Mutating a nanobody against a DUF6673 domain-containing protein

The target, a DUF6673 domain-containing protein from Lachnospiraceae: MSRWKFGKFEAEVDFTDADFMDALEEAQKELADRSMEIPKVGKKSDIIRAQVGCFAQFFDHIFGPGTSEKMYEGRASLELAIQSAESFSRFGEQEGRRMDDSYSKYYVNRNRQQRRSSPKGQSHNR

The starting nanobody, numbered sequentially along its chain: DVQLVESGGGLVQPGGSLRLSCAASESTSSKFFVAWYRQGPGEQRELVAVILNEDFTYYADSVKGRFTISRDNAKNMVYLLMSNLRPEDTAVYYCNRLFPGPWGQGTQVTVSS

The predicted pose of the binder on its target:
Amino acid sequence: MSRWKFGKFEAEVDFTDADFMDALEEAQKELADRSMEIPKVGKKSDIIRAQVGCFAQFFDHIFGPGTSEKMYEGRASLELAIQSAESFSRFGEQEGRRMDDSYSKYYVNRNRQQRRSSPKGQSHNR
Amino acid sequence: DVQLVESGGGLVQPGGSLRLSCAASESTSSKFFVAWYRQGPGEQRELVAVILNEDFTYYADSVKGRFTISRDNAKNMVYLLMSNLRPEDTAVYYCNRLFPGPWGQGTQVTVSS
């Protein structure tokens, strides 16, 4: 479990938690569905607030109410919202790599202790 | 799950143009934010452009005014038209969802004289 931060928000995140991963998948589907309801014409600032609102609801879904208020600090900026999505995505990728590296070290050491060659470059973590 | 496959990379001279393609495996791809990313040698993967529809696009400052992202829902395709290319645009380019799924192989773009 590692700590993710954006703006004034921070939380411990466990990408091995099945309930969290289910919520993440549901939140991604909701983001797409809500984005299709954004007006295509109208005042530019209203459209931007609706766009930012989709990302705000995504994060409030997975981390709970008040999350996006801390993240965006009251700003309705599409650039900031996209940056938050990128930050979270990079965090998830880094955590996935850390977990893979940990498993790889474990299985490589175990194979050497058994005096057998390990399958290098395989998808197997043995 | 939607699978996205990149193509269209190649070698191009500075100032040139290239169009990358992102093929989606199913017609529901219009329900996702699709993004182009790139990773240069020794660099972190960076976001380049995002699209949901023609009225919901975003561009990184480094490519704004030079790159155009577009979507053809009838063909389940997303395109990245890159114009006025510079050596700094040399990278492996990837398309994915904004909150990405598994990464594909990418498509190499090399800008060199």
């Amino acid at each position: 479990m590692s700590r993710w931060k954006f703006g004034k928000f921070e939380a411990e995140v466990d990408f091995t938690d099945a309930d969290f991963m289910d919520a993440l998948e549901e939140a991604q589907k909701e983001l797409a569905d809500r984005s299709m309801e954004i007006p295509k014409v109208g005042k530019k600032s209203d459209i931007i607030r609706a766009q930012v609102g989709c990302f705000a609801q995504f994060f409030d879904h997975i981390f709970g109410p008040g999350t996006s208020e801390k993240m965006y600090e009251g700003r309705a900026s599409l650039e900031l919202a996209i940056q938050s999505a990128e930050s979270f995505s990079r965090f998830g990728e880094q955590e996935g790599r850390r977990m893979d590296d940990s498993y790889s070290k474990y299985y490589v050491n175990r194979n050497r202790q058994q005096r057998r060659s390990s399958p290098k470059g395989q998808s197997h973590n043995r | 799950d939607v699978q996205l496959v990149e193509s269209g990379g190649g070698l191009v001279q500075p100032g040139g143009s290239l169009r990358l393609s992102c093929a989606a495996s199913e017609s529901t791809s219009s329900k996702f934010f699709v993004a182009w990313y790139r990773q240069g040698p020794g660099e972190q993967r960076e976001l380049v452009a995002v699209i949901l529809n023609e009225d919901f696009t975003y561009y990184a400052d480094s490519v704004k005014g030079r790159f155009t992202i577009s979507r053809d829902n009838a063909k389940n395709m997303v395109y990245l038209l890159m114009s006025n290319l510079r050596p700094e645009d040399t990278a492996v380019y990837y398309c994915n969802r904004l909150f990405p799924g598994p990464w594909g192989q990418g498509t190499q773009v090399t800008v060199s004289s």

All structures and binding outcomes here are computational predictions, and none comes from an experiment.

The first round made the mutation F32→N in the nanobody's CDR1 and was predicted to boost binding. The phenylalanine had only grazed the target's A32, whereas the asparagine lay against the target's S35 and hydrogen-bonded to it. A small amide plausibly suited that hydroxyl-bearing residue better than a poorly engaged ring. The pose also shifted, bringing the binder's F33 onto the target's I38 and C54. N32 was carried forward.

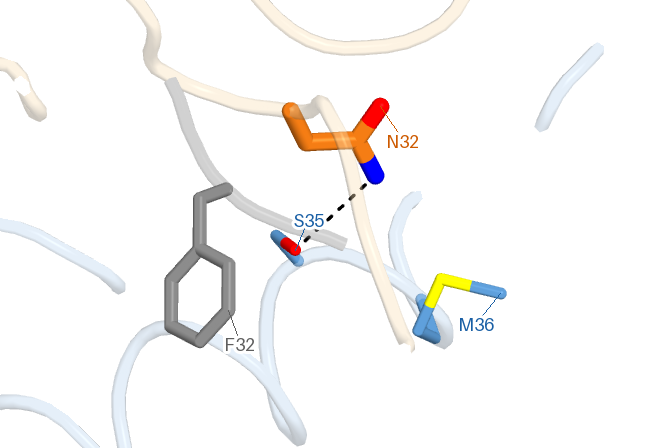
F32→N near target S35 and M36, with the old binder laid onto the new pose, the old side chain in gray, the new in orange and the target's residues in blue. In every panel, a dashed line is a polar contact in that particular model; the description keeps to bonds found in a majority of the models.

Round two combined D55→G and F56→T in CDR2 with F99→M in CDR3, and predicted binding fell sharply. Binder position 55 had no stable contact either way. T56 gave up the ring's packing on the target's I47. M99 kept the hydrophobic contacts with the target's L31, F55, F58, F59 and A85 but lost a backbone hydrogen bond to Q28. The binder's N53 also let go of the target's I38 and Q51. No single mutation could be blamed.

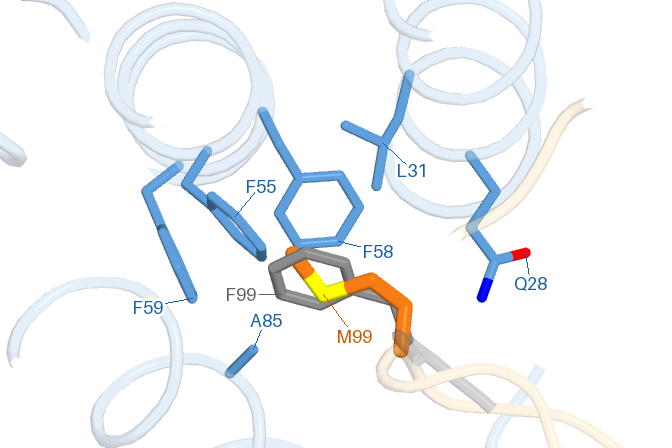
F99→M with target Q28, L31, F55, F58, F59 and A85.

F99→Y, tried alone in round three, was predicted to diminish binding greatly. The tyrosine still touched the target's L31 and F58 and reached F88, but lost F55, F59, A85 and the bond to Q28. Tyrosine adds only a hydroxyl, which probably fitted poorly in so nonpolar a pocket.

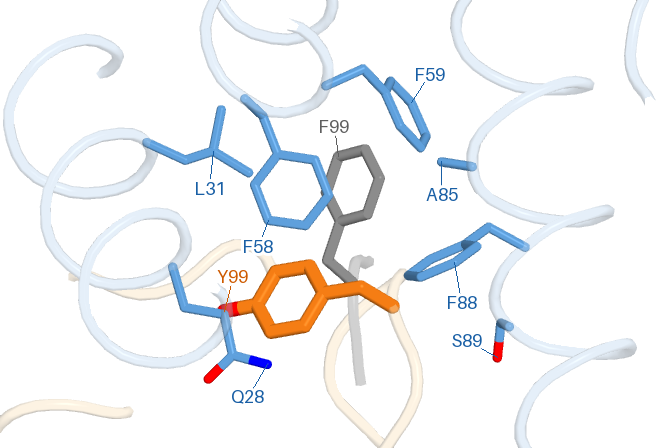
F99→Y with target Q28, L31, F58, F59, A85 and F88.

In round four, Y58→T in CDR2 with L98→N and P100→L in CDR3 brought a steep drop in predicted binding. The complex could not be modelled reliably, so only the old contacts were informative. Y58 had rested on the target's E79 and I82, L98 on F55 and A85, and P100 on S89. Removing a ring, making a hydrophobic contact polar and freeing a proline-constrained backbone could each have contributed.

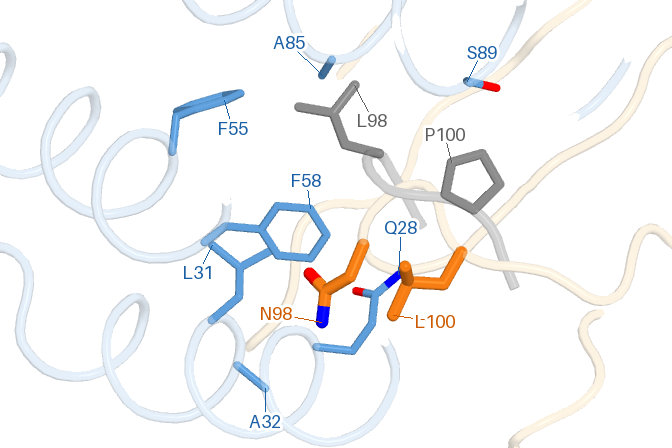
P100→L and L98→N, laid onto the earlier design's pose, near target Q28, F55, A85 and S89.

Round five tested R97→T in CDR3, which was predicted to diminish binding. The arginine had lain against the target's Q28, and threonine, apparently too short, found no lasting partner. The pose moved, and the binder's N53 lost its hydrogen bond to the target's Q51.

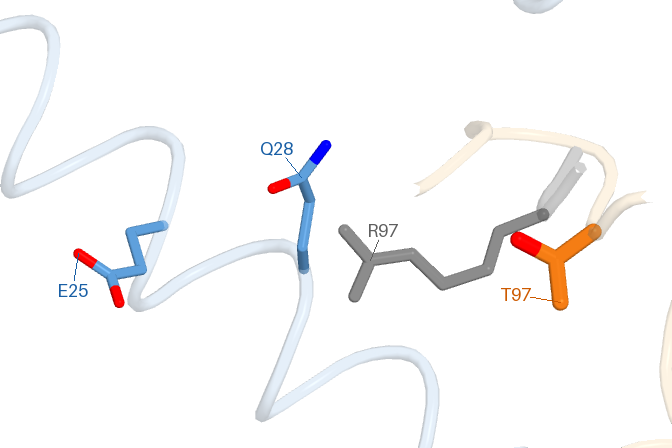
R97→T near target E25 and Q28.

With V50→A in CDR2, round six lowered predicted binding. Neither residue touched the target consistently, so direct contacts did not explain the result. The valine may have supported neighboring side chains, since the pose shifted and the binder's N53 and R97 came away from the target's I38 and Q28, respectively.

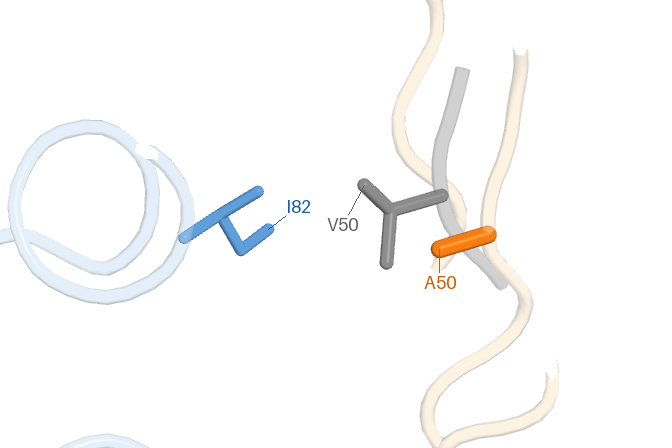
V50→A near target I82.

Round seven brought together E54→D, F56→T and F99→M and was predicted to boost binding. The binder's E54 had simply leaned on the target's K40. In a shifted pose, the shorter aspartate kept that contact and added a salt bridge to K44 and a hydrogen bond to Q51. T56 traded packing on the target's I47 for a hydrogen bond to K44, while M99 occupied the same pocket as the phenylalanine, without the bond to Q28.

The last two mutations had also appeared in round two, alongside D55→G instead of E54→D, so their value seemed to depend on their neighbors. All three were kept, and this became the best design so far.

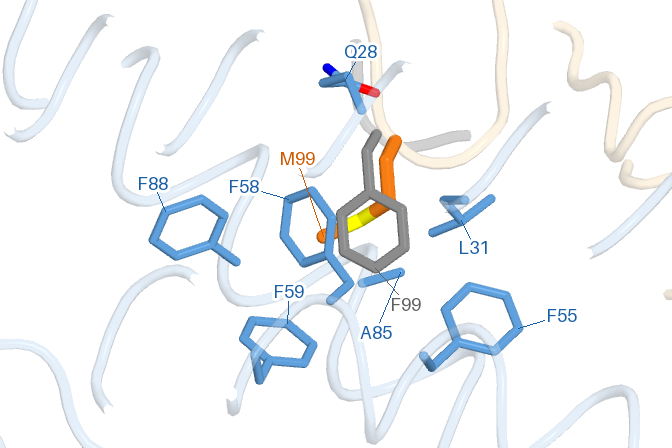
F99→M with target L31, F55, F58, F59, A85 and F88.

The eighth round, N32→W, N53→R and R97→L, was predicted to diminish binding severely. No dependable pose emerged. The binder's N32 had hydrogen-bonded to the target's S35, and N53 to Q51 and the backbone of I38, while the binder's R97 by now only brushed the target's Q28. Two much larger side chains may have crowded out those short polar links, though the effects could not be separated.

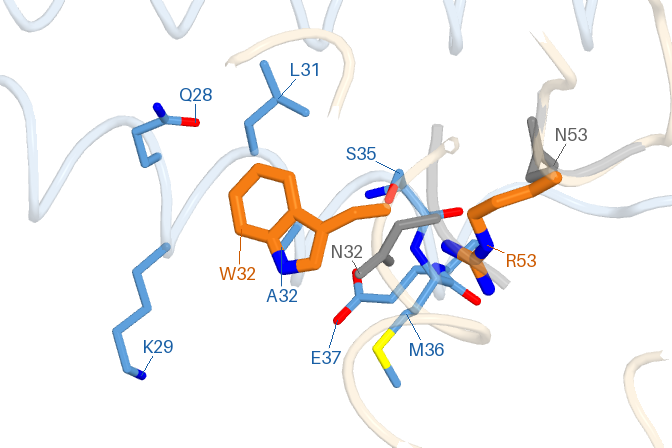
N53→R and N32→W, laid onto the earlier design's pose, near target A32, S35, M36 and E37.

Predicted binding fell heavily in round nine, which made V50→I, D54→N and Y58→T in CDR2. I50 packed more fully on the target's I82, but T58 scarcely reached that residue and lost E79. The neutral N54 kept the target's K40 and Q51 without the salt bridge to K44, and the binder's T56 lost its bond to that lysine too. The added packing apparently could not offset these losses.

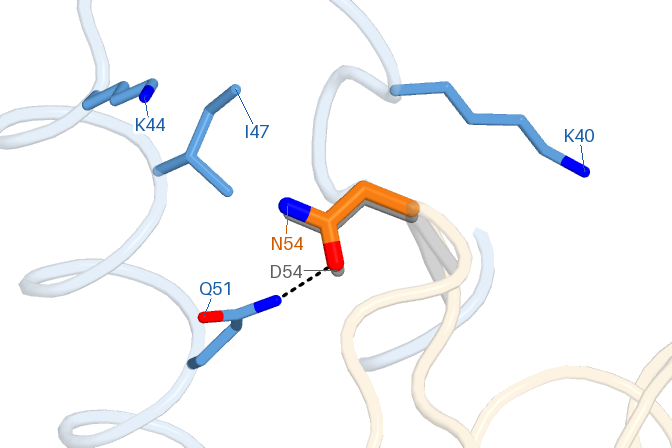
D54→N with target K40, K44, I47 and Q51.

F33→T in CDR1 was the only mutation of round ten, and it was predicted to diminish binding greatly. The ring had spanned the target's S35, I38, Q51, C54 and F55, and threonine held none of them steadily. This broad patch seemed to need a large side chain to cover it.

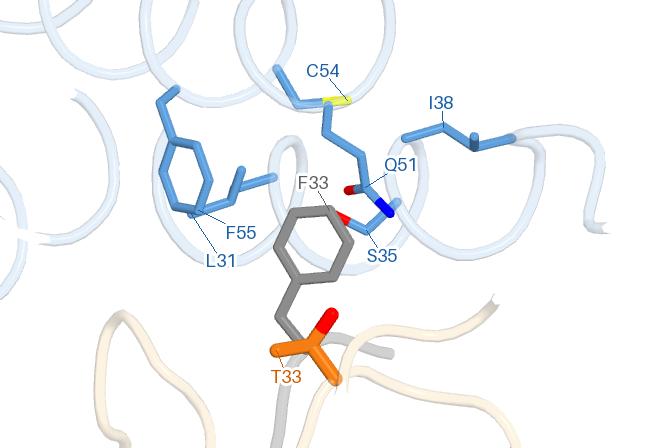
F33→T with target L31, S35, I38, Q51, C54 and F55.

Round eleven introduced N53→H in CDR2, at a large cost to predicted binding. Histidine kept the packing on the target's I38 and the hydrogen bond to Q51, moved its backbone partner from I38 to P39, and also touched K40. These contacts did not obviously account for the drop. The binder's F33 did lose the target's C54, hinting that the bulkier ring disturbed nearby packing.

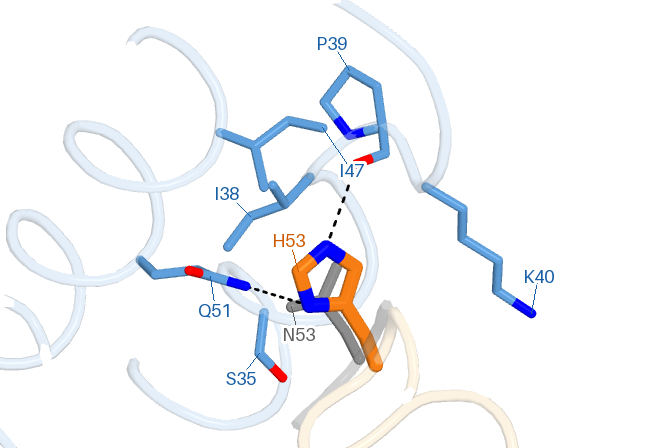
N53→H with target I38, P39, K40 and Q51.

In round twelve, D54→W was predicted to diminish binding substantially. Tryptophan spread over the target's I38, P39 and K40 and hydrogen-bonded to the I38 backbone, but surrendered the aspartate's links to K44 and Q51. The pose shifted, and the binder's framework residue Q44 lost hydrogen bonds to the target's R90 and Q94. Extra surface seemed a poor substitute for a well-placed charge.

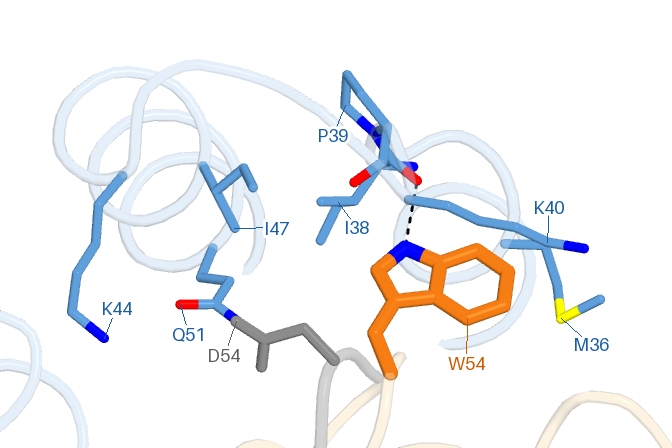
D54→W with target I38, P39, K40, K44 and Q51.

L98→F in CDR3 followed in round thirteen, and predicted binding declined. Phenylalanine retained the leucine's contacts with the target's F55 and A85 and added I82, while the binder's P100 gained the target's F88. Lost contacts therefore offered no explanation; the rigid ring may simply have fitted less comfortably.

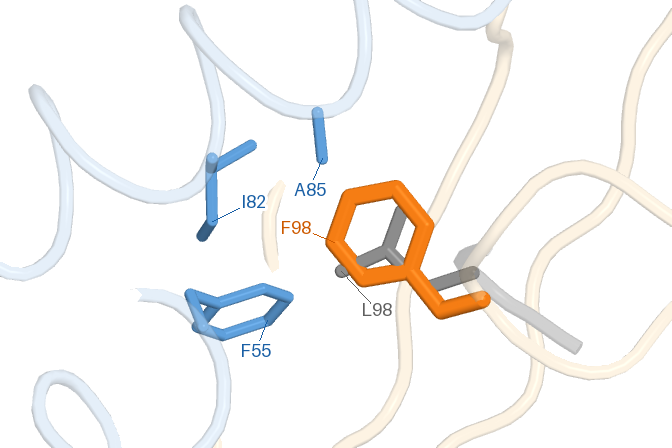
L98→F with target F55, I82 and A85.

Round fourteen joined T28→I and K31→I in CDR1 with N53→L and was predicted to diminish binding sharply. T28 had packed on the target's M36 and K31 had skimmed K40, but neither isoleucine made a stable contact. L53 touched only the target's K40 as the pose moved. Leucine resembles asparagine in size but has no hydrogen-bonding side chain, so losing the bonds to the target's I38 and Q51 was a likely contributor.

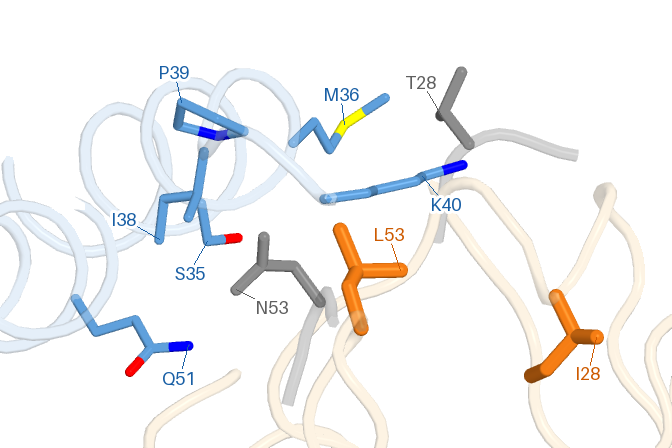
N53→L and T28→I near target M36, I38, K40 and Q51.

For D54→T, Y58→W and R97→D, in round fifteen, the prediction was much weaker binding. In a shifted pose, T54 kept the bond to the target's Q51 and touched I38 and I47, but lost K40 and K44. W58 held the target's I82 without E79, and D97 found no steady partner. Charge had changed at two positions, and the blame could not be apportioned.

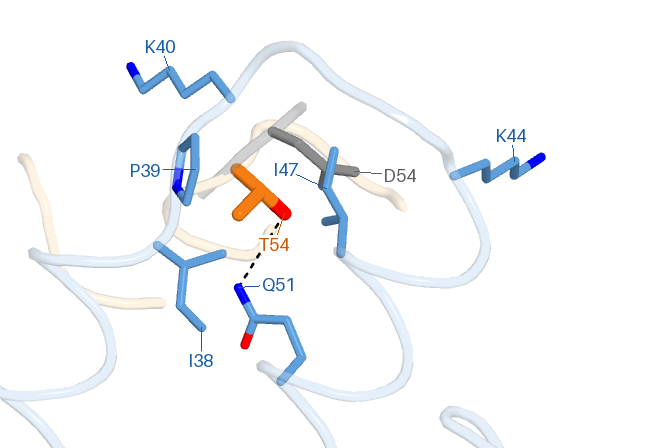
D54→T with target I38, K40, K44, I47 and Q51.

Round sixteen tried D54→N by itself, and it was predicted to diminish binding greatly. Asparagine, nearly the same shape as aspartate, still packed on the target's K40 and bonded to Q51. The salt bridge to the target's K44 vanished, as did the bond from the binder's T56 to that lysine. This pointed to the negative charge as the important feature, and could by itself have accounted for round nine.

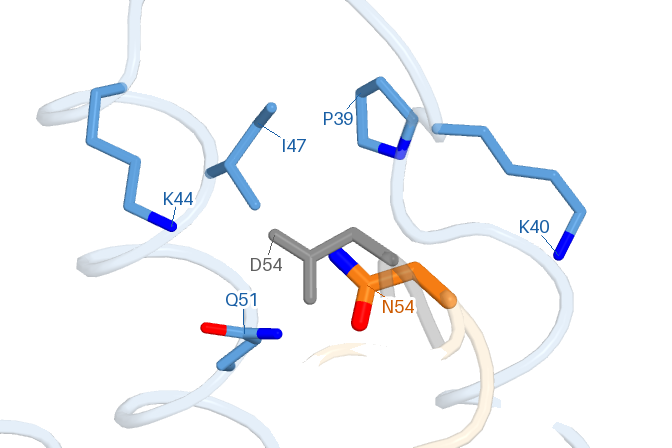
D54→N with target P39, K40, K44, I47 and Q51.

M99→L, in round seventeen, left predicted binding essentially unchanged. Leucine reached the target's L31, F55, F58 and A85, missing only F59. The pocket appeared to accept either nonpolar side chain, and the best design so far kept its methionine.

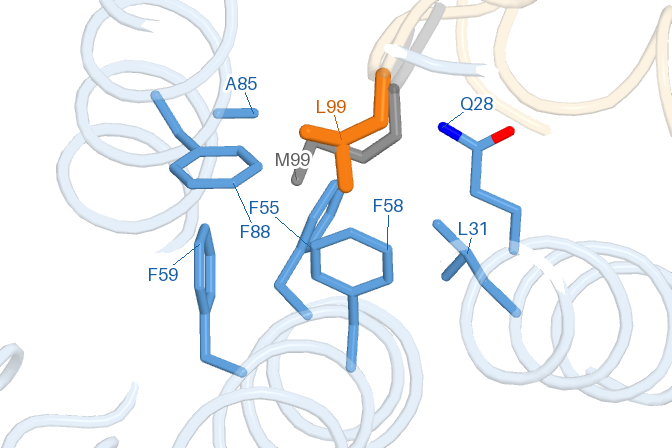
M99→L with target L31, F55, F58, F59 and A85.

Round eighteen made L52→H in CDR2 and was predicted to diminish binding drastically. The leucine had packed against the target's L78, and with histidine no trustworthy pose was found. A polar ring was probably ill suited to that hydrophobic contact.

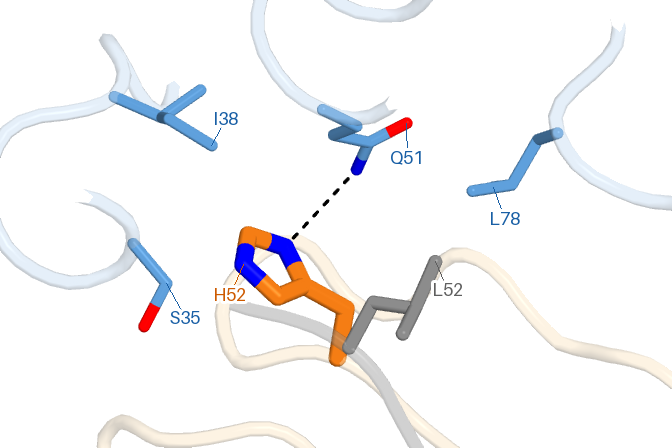
L52→H near target S35, I38, Q51 and L78.

The best design overall came from round seven and carried F32→N, E54→D, F56→T and F99→M. It had a confidently modelled interface and was predicted to bind far better than the starting nanobody.

Its sequence: DVQLVESGGGLVQPGGSLRLSCAASESTSSKNFVAWYRQGPGEQRELVAVILNDDTTYYADSVKGRFTISRDNAKNMVYLLMSNLRPEDTAVYYCNRLMPGPWGQGTQVTVSS

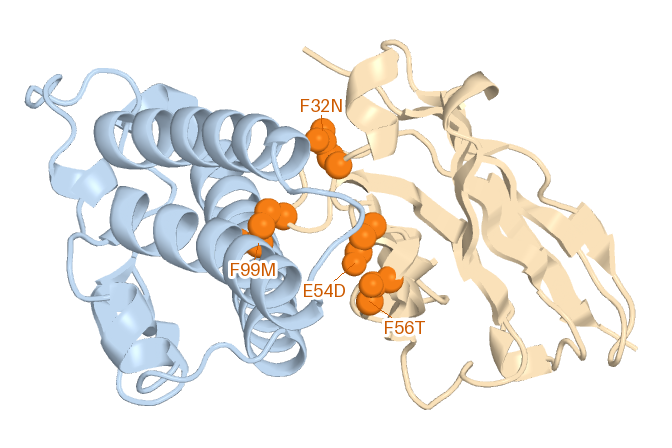
The whole final complex, with the target in pale blue, the binder in pale orange and the side chains that differ from the start as orange spheres.

Against this target, the predictions favor hydrophobic packing on the helices beside a precise polar network. On the binder, that means a large ring at 33 for the patch around the target's I38, C54 and F55, leucine at 52 against L78, and leucine at 98 against F55 and A85. Binder position 99 suits methionine or leucine in the pocket lined by the target's L31, F55, F58 and A85. The polar side favors compact residues: the binder's N32 for the target's S35, N53 for Q51 and the I38 backbone, and above all a negatively charged D54 for K44, joined by T56. The binder's Y58 and P100 and its framework contacts with the target's E86, R90, E93, Q94 and R97 complete the interface, though none was tested alone.

The predictions argue against neutralizing binder position 54, shrinking 33 or 50, shortening 97 to threonine, enlarging 53 or 98, and placing polar rings at 52 or 99. They favor matching size, charge and hydrogen-bond geometry over merely touching more of the target.